Client: My target is a bacterial Bro-N domain-containing protein. What is the site like?

Consultant: It is largely helix and strand, rich in lysine and arginine.

Client: Here is the target: MSSDTKISIRFFDDREVRAVWDEKNAKWWFSALDIVAVLRDQSDYTKNRNYWKYLKAKFKKETNQVVSGTTQLKLMAADGKKYKSDMLDCEGVIALGKEFPSKKANRFIEWFTYSPESIDGKK

And my starting antibody Fv: VH: QVQLQQSGAELSKPGASVKMSCKASGYSFTNYAMHWIKQRPGQGLEWIGYILLKLDHIEYNQNFKDKATLTADKSSSTAYMELSSLTSEDSAVYYCARGDDAIDYWGQGTTLTVSS VL: DIQLTQSPSSLAVSAGDNVTMSCKSSQSLSQGDDGFLDIAWYQQKPGQSPKLLIYWTDVRFSGVPDRFTGSGSGTDFTLTISRVQVEDLAIYYCHQDFVDDTFGGGTKLEIK

Computed backbone of the complex, before any changes:
Amino acid sequence: MSSDTKISIRFFDDREVRAVWDEKNAKWWFSALDIVAVLRDQSDYTKNRNYWKYLKAKFKKETNQVVSGTTQLKLMAADGKKYKSDMLDCEGVIALGKEFPSKKANRFIEWFTYSPESIDGKK
Amino acid sequence: QVQLQQSGAELSKPGASVKMSCKASGYSFTNYAMHWIKQRPGQGLEWIGYILLKLDHIEYNQNFKDKATLTADKSSSTAYMELSSLTSEDSAVYYCARGDDAIDYWGQGTTLTVSS
Amino acid sequence: DIQLTQSPSSLAVSAGDNVTMSCKSSQSLSQGDDGFLDIAWYQQKPGQSPKLLIYWTDVRFSGVPDRFTGSGSGTDFTLTISRVQVEDLAIYYCHQDFVDDTFGGGTKLEIK
């Protein structure tokens, strides 16, 4: 029933970013909604979900690199059930961050690219 | 131009296994999930499972965990489903279908008949 | 674990009528997950594969006529077909992937 996917929680400032390790491809996948919440500095789930749907439709129309860096996984939500969520690989997160011209977004992208070890929790 | 071309009809005996294929074209195969759906004659749609091709992650409907095996060959953009220990209850049309925000493009279906 | 109950199971209408069919989920939105419950609608004409009509509850898929409208929230969702045409003869299924992927039992639409 359940996948063998391991969920890891990262924090940027006080916001959670859910991540899943892809053993076969040796890379991390990050919740698109959590990334949008960080980039927008917005805690309202509905506002972030609506904005992400808008961005996704835009990126598909433009054939943006963010689309090629997206997949979908079911992630645990606050009610203890798994819900289908869009996931971004590292390249997708960086590409999404470039769509946000703010100091907070720039600081997040620097932190995010700072070290794979920081992101994967090796320290 | 998304196309999902499924393999031809199968006639099998009880207890045997069958492996059917679904060849994708017109899109980046690994960017999407591949779903498999069962429809018995005159009945509704029953989800079997999917493979998330970027992660090689597979989820099954509980009812199919011991029945179906999903695989894919990324180099040929082809998804496969193997059904084992066939019974007459496995006689149905089986669809492969691409997954994105929803299941958006469907193959033409493969008819499996298990003669008793 | 989520059941989708479609009603009615079948109906017959005249061409030109407006039709509404229902899809009800066994699970409501949980506290703190304010947002969309994603329901998709599929049309399956006799002898054909299903085709996507509506996703994200109310977004029409490419090429779908504007007489097809999805709506709903919480546990209650509807598909409305305005000015039904003879070619709309089909079985209509709702689908969710909230927990697992599940389909509703279908609503068969016949045109008198």

Consultant: Numbering runs sequentially along each chain. Every structure and outcome here is a computed prediction, untested by experiment.

Client: Will the target be bound less tightly after light-chain Gln31→Val?

Consultant: No, about equally tightly, by prediction. In CDR-L1, glutamine has no steady contact, while valine meets target Tyr45 and Tyr83 without evident benefit. Gln31 stays.

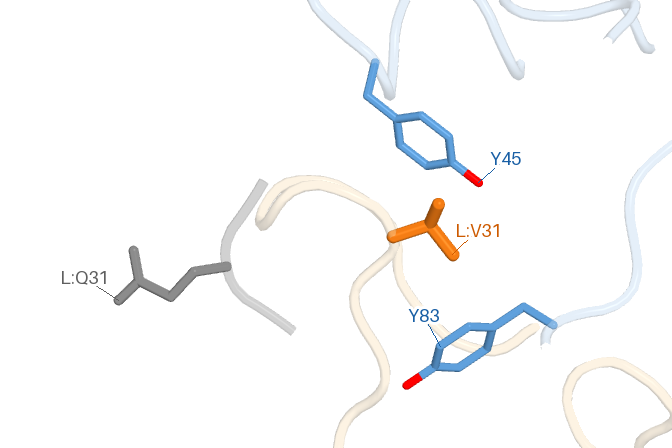
Light-chain Gln31→Val, with the old side chain gray, the new one orange, and target Tyr45 and Tyr83 blue. Throughout, dashed lines are the polar contacts of just the one model drawn; a bond that most other predictions lack is treated as absent in the text.

Client: Would heavy-chain His57→Gln tighten or loosen the grip?

Consultant: Tighten it, the predictions say, giving the best design so far. This CDR-H2 histidine rests against target Ser3. Glutamine hydrogen-bonds to target Thr5 and the Lys74 backbone, and lies against Leu73 and Lys74. Its flexible amide may suit those polar partners, though the pose also shifts.

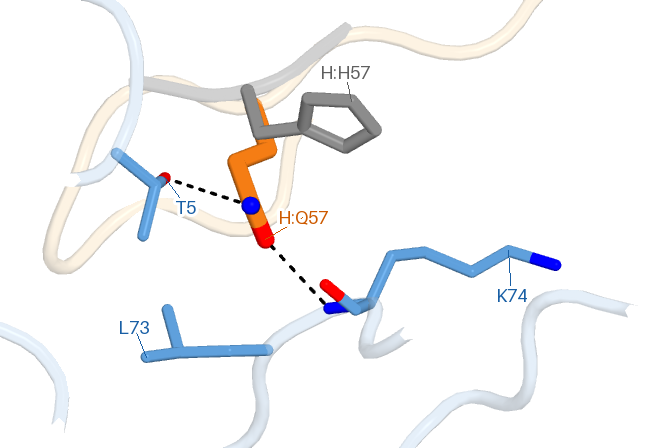
Heavy-chain His57→Gln beside target Thr5, Leu73 and Lys74.

Client: Is light-chain Trp56→Asp favourable for binding?

Consultant: No, it is predicted to be strongly unfavourable, so Trp56 stays. This CDR-L2 ring lies against target Lys53 and Lys56; aspartate keeps only Lys53, without a salt bridge, and the pose shifts. The lysines' hydrocarbon stems probably prefer a broad aromatic face.

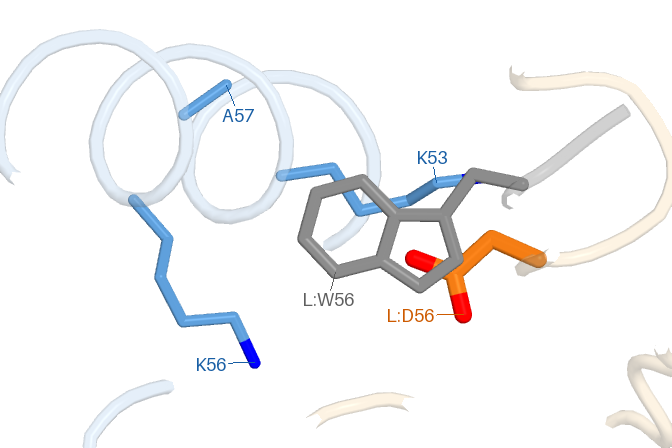
Light-chain Trp56→Asp beside target Lys53 and Lys56.

Client: How would you categorise heavy-chain Lys54→Asp with Gln57→Lys?

Consultant: Strongly affinity-reducing in the predictions, so both are dropped. Beforehand, these CDR-H2 residues contact target Trp29, Thr71, Thr5, Leu73 and Lys74. The candidate has no reliable pose, so its contacts are unknown, and neither edit can be blamed alone.

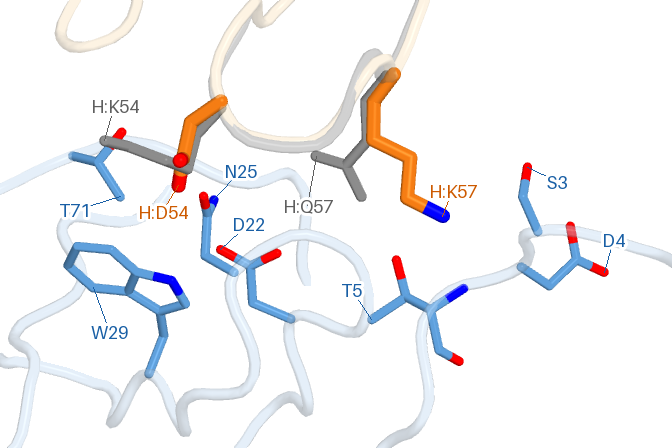
Heavy-chain Lys54→Asp and Gln57→Lys overlaid on the earlier pose, near target Thr5, Trp29 and Thr71.

Client: With heavy-chain Leu55→Ile, would binding get stronger?

Consultant: No, it is expected to weaken, so Leu55 stays. Both CDR-H2 side chains touch target Asp22 and Leu73. Isoleucine adds Trp29, but the pose shifts and heavy-chain Gln57 loses its bond to target Thr5. Branching nearer the backbone may fit poorly.

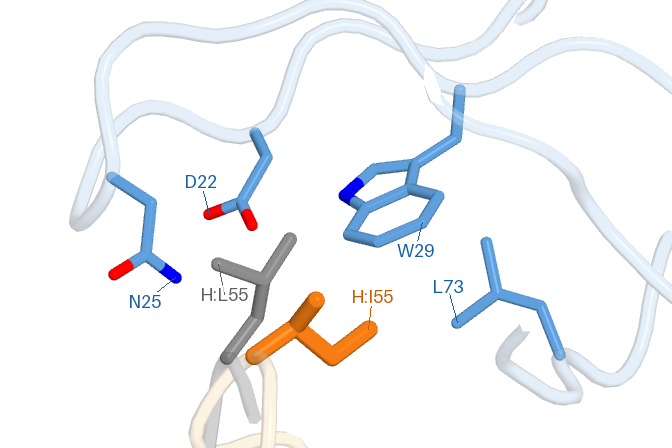
Heavy-chain Leu55→Ile beside target Asp22, Trp29 and Leu73.

Client: Does heavy-chain Lys54→Leu improve binding?

Consultant: Yes, a predicted improvement, and it is carried forward. Leucine keeps lysine's contacts with target Trp29 and Thr71 and adds Leu73, while heavy-chain Asn31 gains target Thr70 and Thr71. This largely nonpolar patch probably prefers an uncharged, hydrophobic partner.

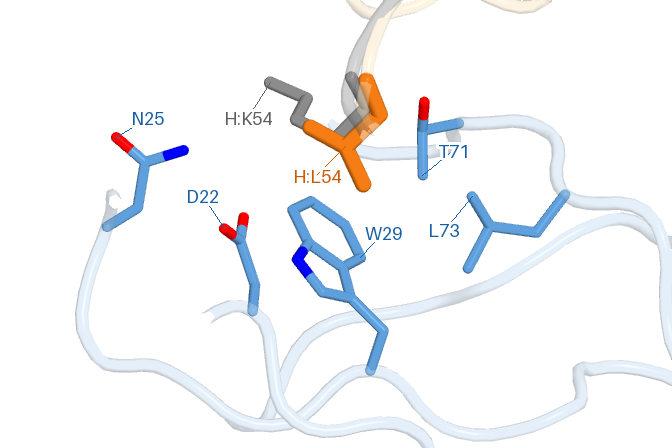
Heavy-chain Lys54→Leu beside target Trp29, Thr71 and Leu73.

Client: Will the target be bound less tightly after heavy-chain Leu53→Ala?

Consultant: Yes, less tightly as modelled, so Leu53 stays. Leucine has no steady target contact, and alanine only grazes target Lys24. Contacts from heavy-chain Thr30 and Asn31 to target Thr70 and Thr71 are lost or rearranged, suggesting that leucine supports the neighbouring loop.

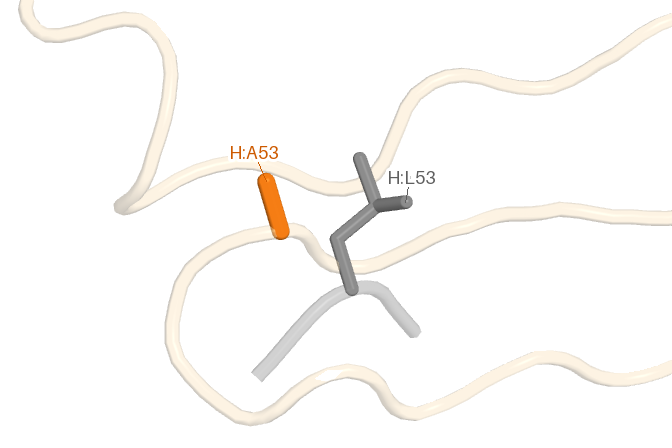
Heavy-chain Leu53→Ala, with no target residue close enough to draw.

Client: Would heavy-chain Tyr32→Phe with light-chain Asp33→Tyr tighten or loosen the grip?

Consultant: Tighten it, by prediction, so both join the best design so far. Neither original residue steadily touches the target. Phenylalanine, in CDR-H1, merely brushes target Gln72; tyrosine, in CDR-L1, rests on target Ala78 and Asp79. Light-chain Asp34 also gains a salt bridge to target Arg18 and contact with Tyr83, though it nears the like-charged target Asp34. The tyrosine ring may extend the interface, but neither edit is isolated.

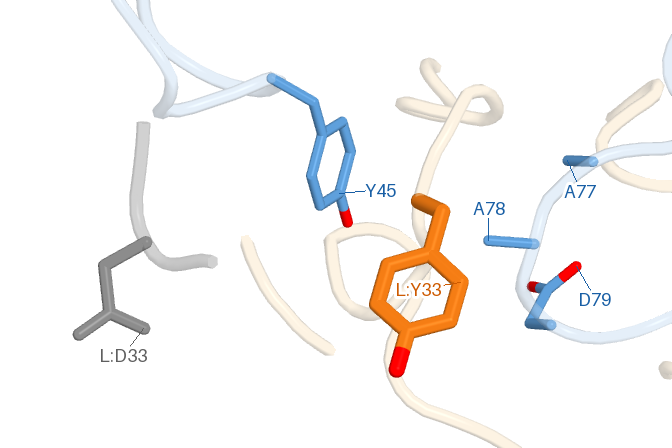
Light-chain Asp33→Tyr beside target Ala78 and Asp79.

Client: Is heavy-chain Ile58→Val favourable?

Consultant: It is predicted to be about neutral, so Ile58 stays. Isoleucine makes no steady contact and valine only skims target Ser2, so this CDR-H2 position seems peripheral.

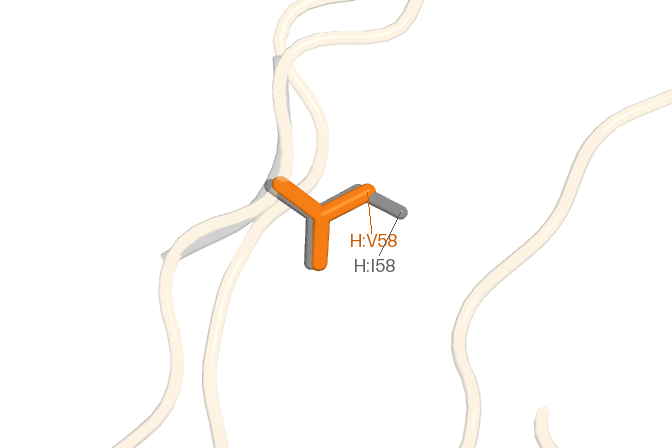
Heavy-chain Ile58→Val, with no target residue close enough to draw.

Client: How would you categorise light-chain Phe36→Leu?

Consultant: Roughly affinity-neutral as computed, so Phe36 stays. In CDR-L1, phenylalanine touches target Thr46 and Arg49. Leucine keeps only Arg49, which may be enough.

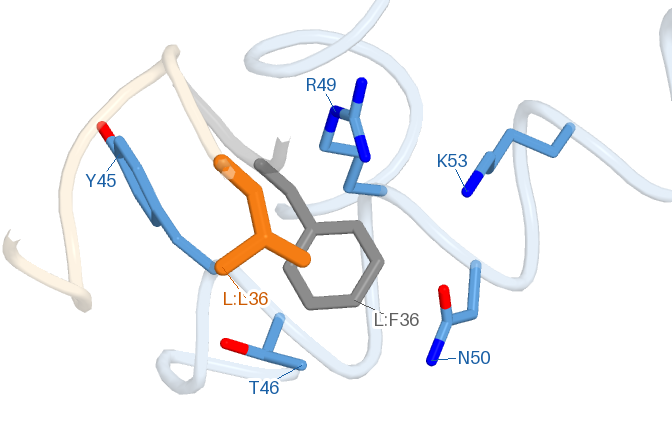
Light-chain Phe36→Leu beside target Thr46 and Arg49.

Client: With heavy-chain Ile58→Asp and light-chain Phe98→His, would binding get stronger?

Consultant: No, it is expected to weaken, and neither is kept. Aspartate scarcely reaches target Met1, from a position previously without steady contact. In CDR-L3, phenylalanine sits against target Tyr83, whereas the more polar histidine only grazes Tyr83 and Lys81. Lost ring packing is plausible, but either edit could contribute.

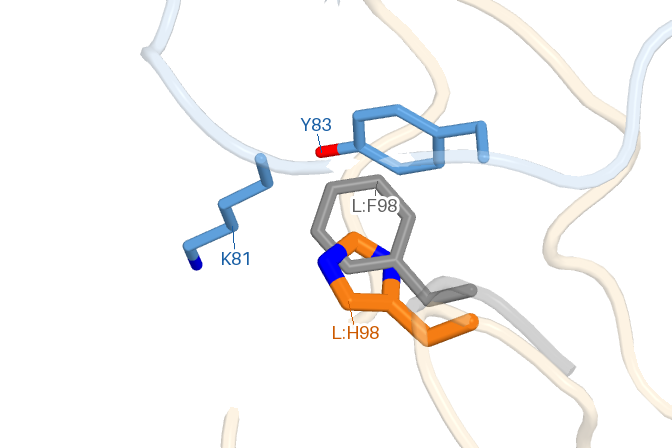
Light-chain Phe98→His beside target Lys81 and Tyr83.

Client: Does the candidate with light-chain Ser30→Val and Phe98→Ala improve binding?

Consultant: No, a predicted regression, so both are dropped. Position 30, in CDR-L1, has no steady contact either way. Alanine hardly reaches target Tyr83, and light-chain Val99 loses target Lys81. This again suggests the phenyl ring matters, without isolating it.

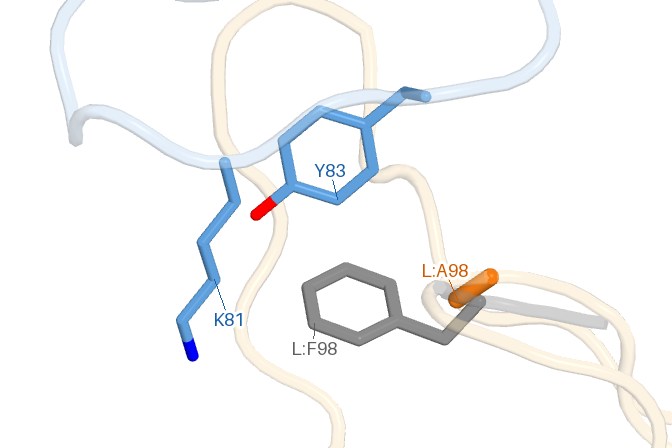
Light-chain Phe98→Ala beside target Lys81 and Tyr83.

Client: Will the target be bound less tightly after heavy-chain Leu52→Pro with light-chain Asp38→Glu?

Consultant: Yes, far less tightly as modelled, so neither is kept. In CDR-H2, leucine touches target Gln72, Leu73, Lys74 and Lys84; proline loses them all. In CDR-L1, glutamate keeps aspartate's salt bridge to target Lys53 and adds one to Arg49. The lost packing looks the likelier cause, though the edits come together.

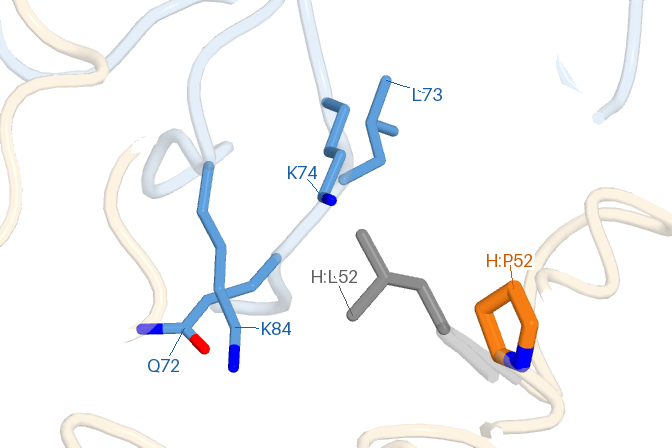
Heavy-chain Leu52→Pro beside target Gln72, Leu73, Lys74 and Lys84.

Client: Would heavy-chain Leu52→Gln tighten or loosen the grip?

Consultant: Loosen it, by prediction, so Leu52 stays. Glutamine keeps target Leu73 and hydrogen-bonds to Thr71 and the Gln72 backbone, but gives up Lys74 and Lys84. Those bonds apparently cannot replace leucine's nonpolar fit.

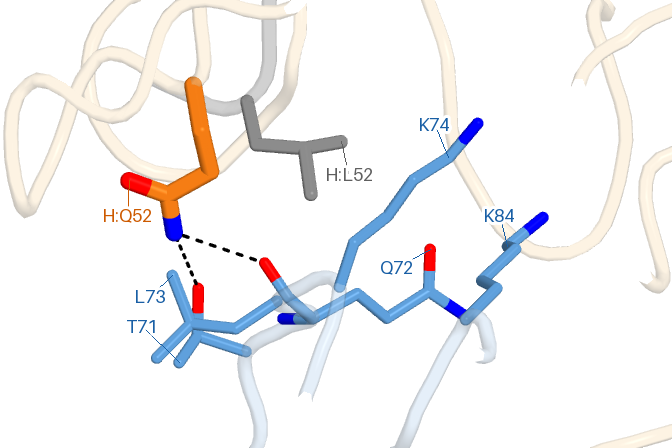
Heavy-chain Leu52→Gln beside target Thr71, Gln72 and Leu73.

Client: Is heavy-chain Leu55→Ile favourable now, with leucine at 54?

Consultant: No, it is predicted to be strongly unfavourable, so Leu55 stays. Isoleucine again adds target Trp29 to Asp22 and Leu73, but heavy-chain Thr30 and Asn31 lose hydrogen bonds to target Thr71 and Ser68. Its shape may disturb how the neighbouring loop sits.

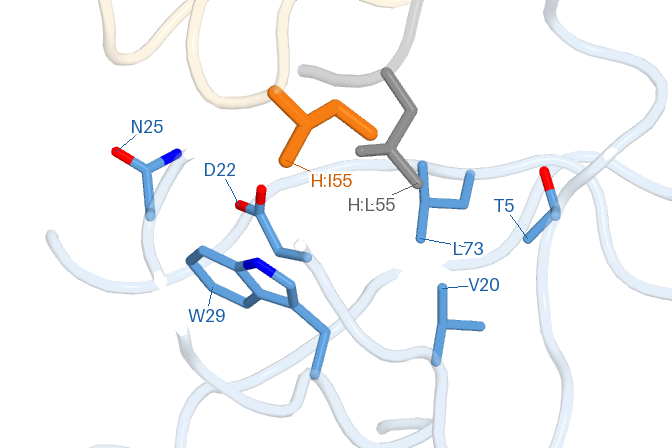
Heavy-chain Leu55→Ile beside target Asp22, Asn25, Trp29 and Leu73.

Client: Which design is best overall?

Consultant: The one with heavy-chain Tyr32→Phe, Lys54→Leu and His57→Gln, plus light-chain Asp33→Tyr. It is predicted to bind far better than the start, with a confidently modelled interface: VH: QVQLQQSGAELSKPGASVKMSCKASGYSFTNFAMHWIKQRPGQGLEWIGYILLLLDQIEYNQNFKDKATLTADKSSSTAYMELSSLTSEDSAVYYCARGDDAIDYWGQGTTLTVSS VL: DIQLTQSPSSLAVSAGDNVTMSCKSSQSLSQGYDGFLDIAWYQQKPGQSPKLLIYWTDVRFSGVPDRFTGSGSGTDFTLTISRVQVEDLAIYYCHQDFVDDTFGGGTKLEIK

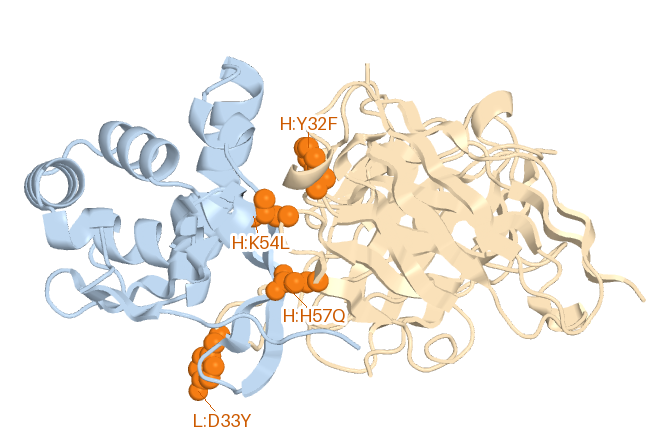
The final complex, with the target pale blue, the binder pale orange and side chains that differ from the start as orange spheres.

Client: What does this target want from a binder?

Consultant: The predictions favour leucines at heavy-chain 52, 54 and 55 around target Leu73, with a hydrogen-bonding glutamine at 57 and leucine retained at 53. They favour light-chain Trp56 against target Lys53 and Lys56 and, less certainly, rings at light-chain 98 and 33, against target Tyr83 and the Ala78 loop.

Acidic side chains supply the modelled salt bridges: heavy-chain Asp100 and Asp101 with target Lys56 and Lys60, and light-chain Asp34, Asp38 and Asp97 with target Arg18, Lys53 and Lys84, respectively.

The predictions argue against aspartate at light-chain 56, despite the nearby lysines, and against isoleucine at heavy-chain 55, alanine at 53, and glutamine or probably proline at 52. A new contact may not pay for the packing it disturbs.